# Refining an antibody Fv against a RelE/ParE toxin

The target is a type II toxin-antitoxin system RelE/ParE family toxin from Mucilaginibacter.

Target sequence: MSFEFRTIPNFDRELKKLAKKYPSIKQDVSELAKSLIENPFQGESLSKNCFKVRMKITSKMAGKSGGSRVITCVKVLKERITLVSIYDKSDMENISDNFLDQVLADNGLIYTSL

Starting Fv, numbered sequentially along each chain: VH: QVQLVQSGAEVKKPGESVKVSCKASGYTFTSYQIHWVRQAPGQGLEWMGWINNQLDLDQYNEKFKGRVTITADKSTSTAYMELSSLRSEDTAVYYCARKDFPIFYWGQGTTVTVSS VL: DIQMTQSPSSLSASVGDRVTITCKASQNIGNFIAWYQQKPGKAPKLLISSYSALVSGVPSRFSGSGSGTDFTLTISSLQPEDFATYFCQQRYSQSLTFGQGTKVEIK

A model of the two together, with the target as the first chain:
Amino acid sequence: MSFEFRTIPNFDRELKKLAKKYPSIKQDVSELAKSLIENPFQGESLSKNCFKVRMKITSKMAGKSGGSRVITCVKVLKERITLVSIYDKSDMENISDNFLDQVLADNGLIYTSL
Amino acid sequence: QVQLVQSGAEVKKPGESVKVSCKASGYTFTSYQIHWVRQAPGQGLEWMGWINNQLDLDQYNEKFKGRVTITADKSTSTAYMELSSLRSEDTAVYYCARKDFPIFYWGQGTTVTVSS
Amino acid sequence: DIQMTQSPSSLSASVGDRVTITCKASQNIGNFIAWYQQKPGKAPKLLISSYSALVSGVPSRFSGSGSGTDFTLTISSLQPEDFATYFCQQRYSQSLTFGQGTKVEIK
């Protein structure tokens, strides 16, 4: 799929915080983006056009639980993938529905079929 | 208002390099990818590649891999395309473009002429 | 790379004619095709985007059809301002290849 990538201020803030802890995280996100080019809809469906995608944190010690989660919003008719949120699985298992709804609304990504 | 303003026309000899600039205004530069497309005289459009500065990601048309480098300077909101080892068949109008569904915003084009 | 093959390379038609231009993809691209109009000395203008979506402000005489590998741009009643070259573009892969173009001339 010929989708363009976007990030929003929430994602950028979260990535910056994680980058202080994990020097690899920005490159890990770039590798995830390459995978999303091949499969834009990967991960667990959360609600209309949003997905929770697992991402390994390369600089995290081997044998530690989980990597990170990246929340995507895929707009087929806009040919766009927006990276909405990123979090360490150690800090949070699931993003709250209220938080996700607010972040989507604040960025004009409110629920649409396509 | 979105604008993409490109550098002026270039005349080059075979074997030289050319670097075309594309200054963006009217939007948040880092929020959109910049594409480069060329059109040889009397011929179709040929996509060269794109850059995404938010994700440190780029993609190139395989035909141009090894000869083309696409870069951007966030502080000046300017994208660049450099094509090396120029040949006469590289004579074309080079466009930068930004996609914003449903349209692309295009630069005015930069004519590059490669002649001996 | 996904090759896009347009036909015909040129055509002549009269005002009011129905004009069709075809584009064949070298692999299945679903509905991820776009159509552009280009006039001499100008940058291309998008007419139809993926899923045959007509761009706002483009006259309704332009329509796109097809899926998979075979696609058609139709101009239902050719107008004098439609004299131009038309390109298809696949939007399935990031390489974004274009067809070679179809020049439409008014008789």

All structures and binding effects here are computed predictions that await experimental testing.

## Tryptophan in place of heavy Gln54, valine in place of light Ser93

What happens when these two polar residues turn hydrophobic? Predicted affinity falls. Heavy Gln54 hydrogen-bonds to target Thr7, while light Ser93 only grazes target Ser2. The candidate has no reliable pose, so neither mutation can be singled out.

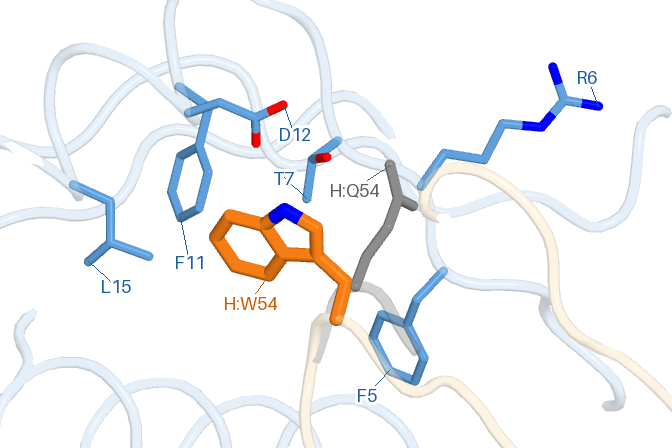
Tryptophan (orange, new) in place of heavy Gln54 (gray, old), with target Phe5, Thr7 and Asp12 (blue). Dashes in these pictures mark polar contacts in a single prediction; a bond that most other predictions lack is treated as absent in the text.

## Arginine in place of heavy His35, tyrosine in place of heavy Lys99

Can a positive charge move from heavy position 99 to 35? The pair is predicted to be damaging, and its placement is uncertain. Heavy His35 sits at the edge of target Glu4, and heavy Lys99 forms a salt bridge with target Glu79. Tyrosine cannot keep that bridge, a plausible cost.

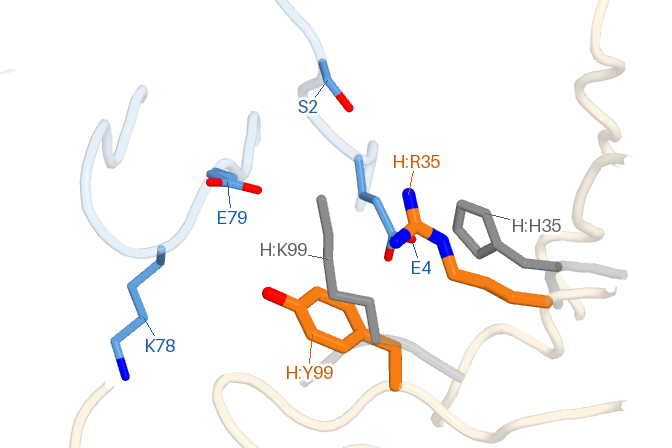
Heavy Arg35 and Tyr99 laid onto the earlier pose, with target Glu4 and Glu79.

## Isoleucine in place of heavy Phe101, lysine in place of light Ser50

How do a branched side chain and an added charge fare? Predicted binding is weaker. Heavy Phe101 rests against target Leu77 and Lys78, and light Ser50 hydrogen-bonds to target Glu79. Lysine might complement that acid, but no dependable structure shows what the replacements do.

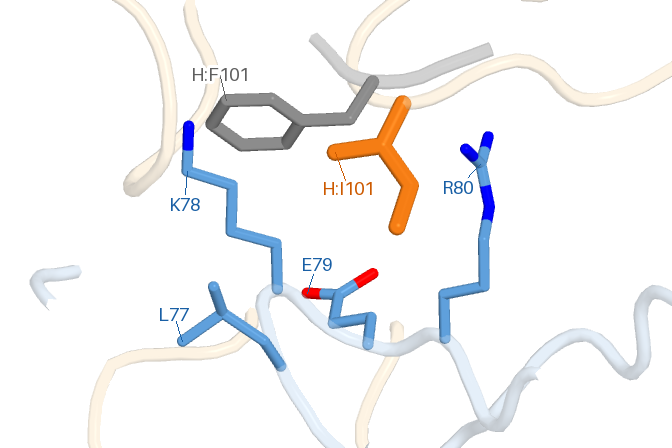
Isoleucine in place of heavy Phe101, with target Leu77 and Lys78.

## Lysine in place of heavy Gln33, arginine in place of heavy Lys99

Do these basic residues suit the target's nearby glutamates? Predicted affinity falls, with no trustworthy pose. Both original residues touch target Glu4, and heavy Gln33 hydrogen-bonds to the backbone of target Phe5. Lysine may be unable to reproduce that bond.

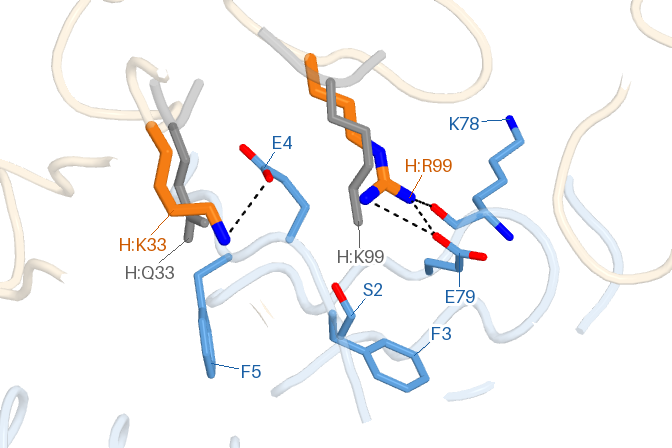
The mutations to heavy Lys33 and Arg99, with target Glu4, Phe5 and Glu79.

## Phenylalanine in place of heavy Tyr32, aspartate in place of light Tyr92

What follows from replacing two tyrosines? The modelled interface deteriorates. Heavy Tyr32 lies against target Arg6, and light Tyr92 pairs its backbone with those of target Met1 and Ser2. Both roles could survive in principle, and without a credible new pose the loss remains unexplained.

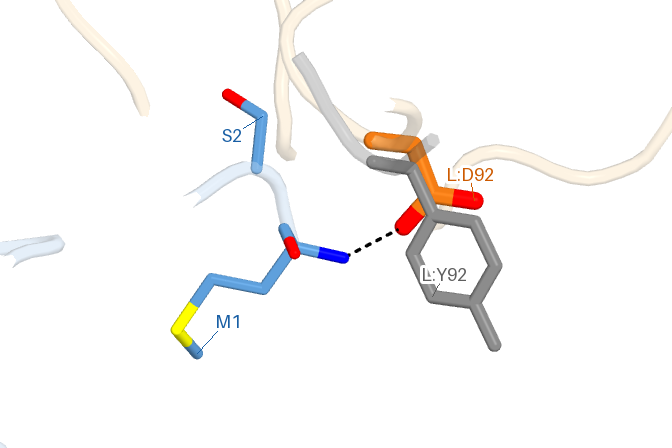
Aspartate in place of light Tyr92, with target Met1 and Ser2.

## Glycine in place of heavy Phe101

What if this CDR-H3 side chain disappears? Predicted affinity rises, making this the best design so far. The ring's packing against target Leu77 and Lys78 gives way to faint contacts with Glu4 and Lys78 through Arg80, and hydrogen bonds to target Ser2 are lost elsewhere. Contacts do not explain the gain; perhaps glycine lets the loop settle more comfortably.

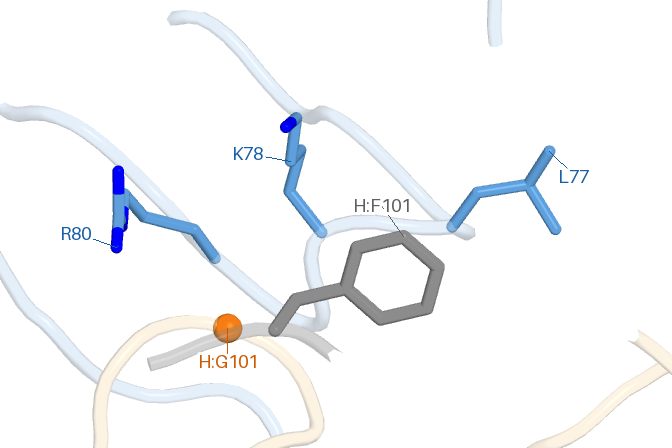
Glycine in place of heavy Phe101, with target Leu77, Lys78 and Arg80.

## Arginine in place of heavy Gly101

Can arginine use the vacated space to reach target Glu4 or Glu79? Predicted binding is far weaker, and the complex cannot be placed reliably. Glycine also borders target Lys78 and Arg80, so a long cation may meet both crowding and repulsion.

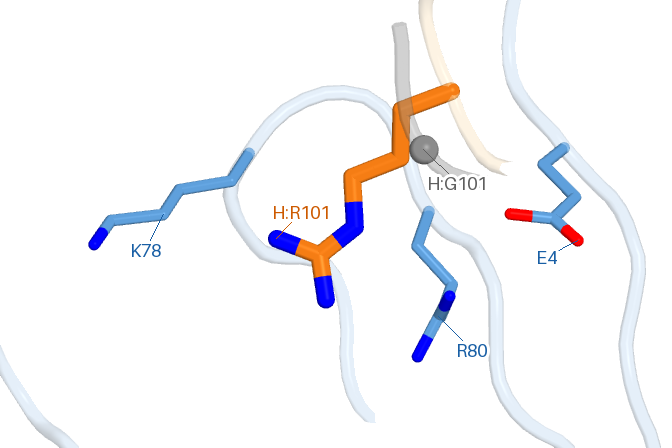
Arginine in place of heavy Gly101, with target Glu4, Lys78 and Arg80.

## Leucine in place of light Ser50

Does more bulk in CDR-L2 matter? Leucine is predicted to be tolerated, with no clear gain, so serine stays. In the best design so far, serine only brushes target Leu77 and Glu79. Leucine presses against Glu79 but offers its charge no partner.

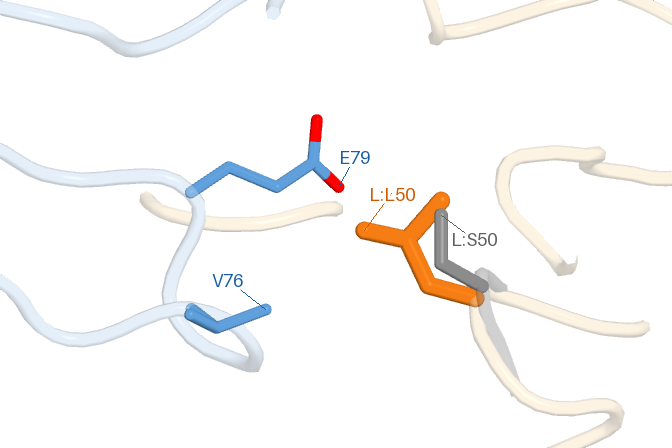
Leucine in place of light Ser50, with target Val76 and Glu79.

## Glutamate in place of heavy Asp100, leucine in place of light Phe32

How do two conservative mutations fare together? They are predicted to be damaging. Heavy Asp100 forms a salt bridge with target Arg80, whereas glutamate merely skims target Glu4 and Arg6. Light Leu32 keeps the ring's contact with target Met1 but loses Val76. Either loss could matter.

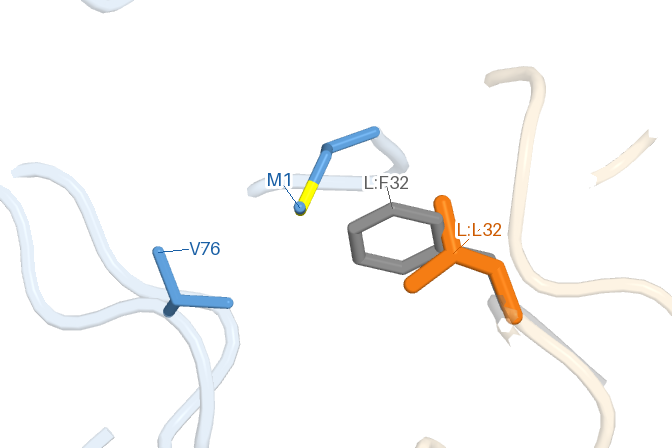
Leucine in place of light Phe32, with target Met1 and Val76.

## Histidine in place of heavy Gln33, serine in place of heavy Leu57

What comes of adding a ring in CDR-H1 while trimming CDR-H2? The modelled interface improves, and both mutations are carried forward. Histidine keeps glutamine's hydrogen bonds to target Glu4 and Phe5 and adds packing against Phe5. Serine trades leucine's contacts with target Phe5 and Lys34 for a hydrogen bond to Ser30. The pair gains despite losing the bridge from heavy Asp100 to target Arg80.

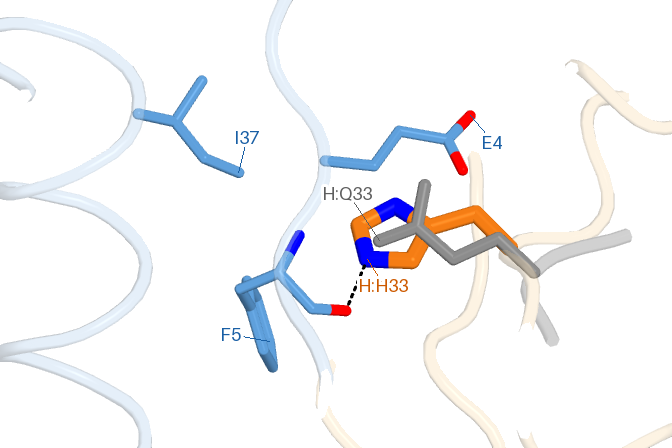
Histidine in place of heavy Gln33, with target Glu4, Phe5 and Ile37.

## Glutamine in place of heavy His33

What if glutamine returns while heavy Ser57 stays? Predicted affinity falls sharply, and no convincing pose remains. This isolates histidine as important in this background. Glutamine is workable earlier alongside heavy Leu57, so target Phe5 may need packing from at least one of these positions.

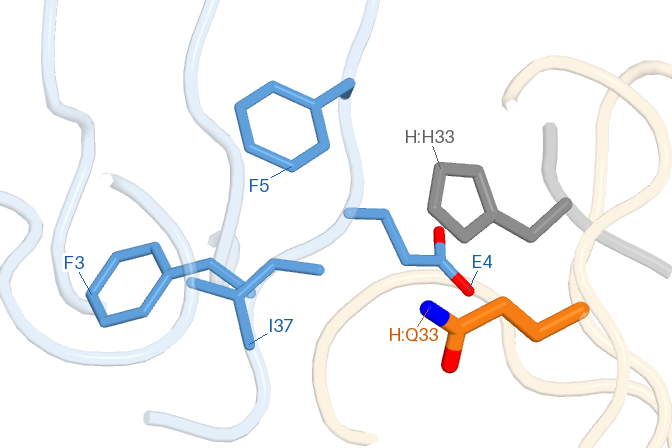
Glutamine in place of heavy His33, with target Phe3, Glu4 and Phe5.

## Lysine in place of heavy Gln54, leucine in place of heavy Ser57

How does restoring leucine beside a new lysine play out? Predicted binding is about unchanged, and neither mutation is kept. Lysine, like glutamine, hydrogen-bonds to target Thr7, and it adds a salt bridge with Asp12. Leucine swaps the bond to target Ser30 for packing against Phe5, Ala33 and Lys34. Heavy His33 stops packing against target Phe5, so gains and losses may cancel.

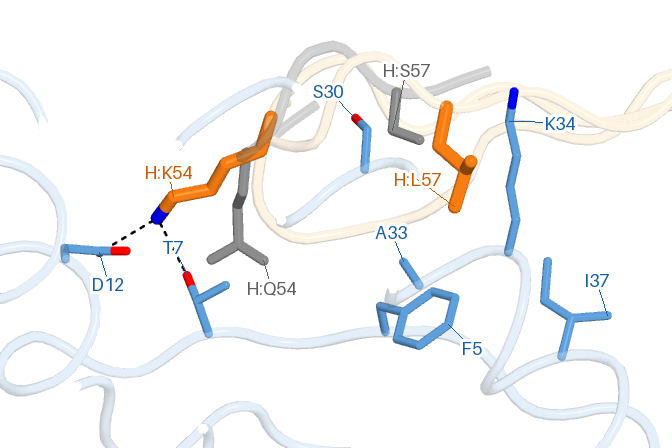
The mutations to heavy Lys54 and Leu57, with target Phe5, Thr7, Asp12 and Lys34.

## Aspartate in place of heavy His33

Does an acid fit between target Glu4 and Arg6? The mutation is predicted to be highly damaging. Aspartate bridges to target Arg6 but sits near the like charge of Glu4, and it loses histidine's packing and hydrogen bond with Phe5. Those costs probably outweigh the bridge.

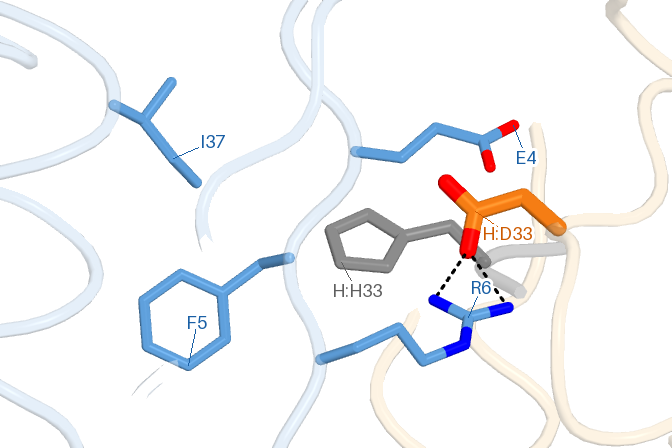
Aspartate in place of heavy His33, with target Glu4, Phe5 and Arg6.

## Valine in place of heavy Asn52

Would target Phe5 prefer a hydrophobic neighbour here? The modelled interface deteriorates badly. Valine still touches Phe5 but cannot make asparagine's hydrogen bond to its backbone. The pose shifts, and heavy His33 and His35 lose bonds to target Glu4, suggesting that this position helps anchor the strand.

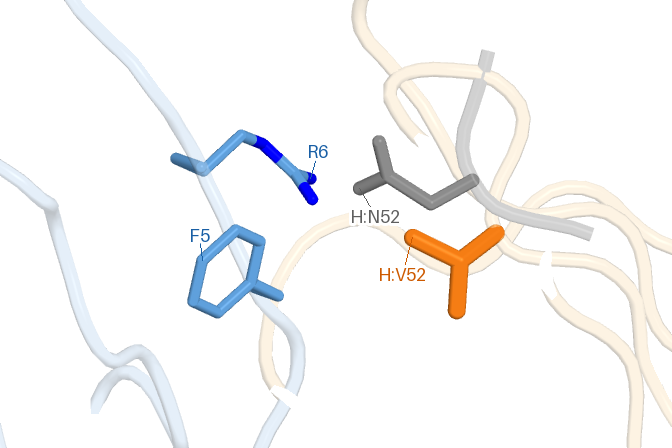
Valine in place of heavy Asn52, with target Phe5 and Arg6.

## Tyrosine in place of heavy Asn52, arginine in place of heavy Lys99

What about larger side chains at both sites? Predicted binding is stronger, and both are kept. Tyrosine also gives up the bond to target Phe5, but it lies against Phe5 and Arg6 and hydrogen-bonds to Thr7, possibly supplying the anchor valine lacks. Arginine preserves lysine's bond to target Ser2 and bridge with Glu79. Neither is tested alone, so the credit belongs to the pair.

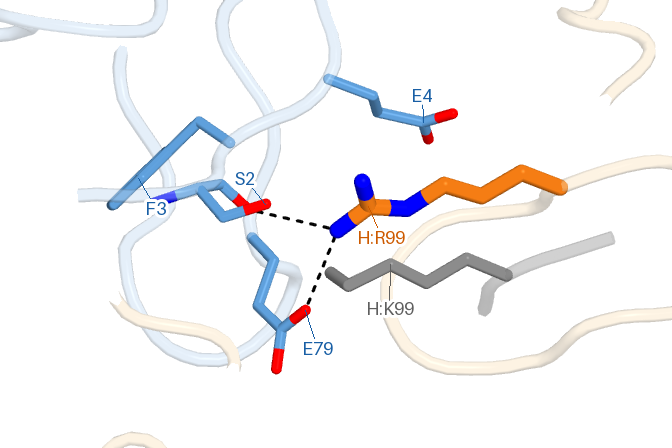
Arginine in place of heavy Lys99, with target Ser2, Glu4 and Glu79.

## The resulting design and what this target favors

The best design overall carries heavy His33, Tyr52, Ser57, Arg99 and Gly101, and its predicted binding is far stronger than that of the starting Fv.

Final sequence: VH: QVQLVQSGAEVKKPGESVKVSCKASGYTFTSYHIHWVRQAPGQGLEWMGWIYNQLDSDQYNEKFKGRVTITADKSTSTAYMELSSLRSEDTAVYYCARRDGPIFYWGQGTTVTVSS VL: DIQMTQSPSSLSASVGDRVTITCKASQNIGNFIAWYQQKPGKAPKLLISSYSALVSGVPSRFSGSGSGTDFTLTISSLQPEDFATYFCQQRYSQSLTFGQGTKVEIK

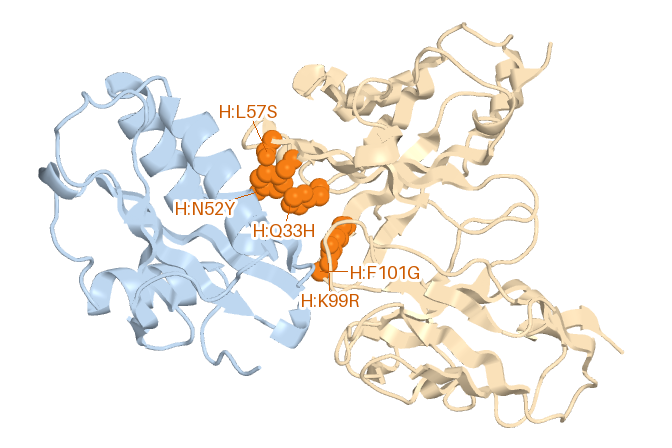
The final complex, with the target pale blue, the binder pale orange and mutated side chains as orange spheres.

The predictions favor a grip on the target strand from Phe3 to Thr7, using side chains that both pack and hydrogen-bond: histidine at heavy 33 and tyrosine at heavy 52, the latter tested only with heavy Arg99. They also favor a cation at heavy 99, joining light Arg91 at target Glu79, and glycine at heavy 101. The backbones of light Arg91 and Tyr92 hold the target's N-terminus.

Light 50 accepts serine or leucine, and heavy 54 and 57 tolerate lysine and leucine together. The models argue against an acid at heavy 33, glutamine there alongside heavy Ser57, a side chain unable to hydrogen-bond at heavy 52, and bulk or positive charge at heavy 101.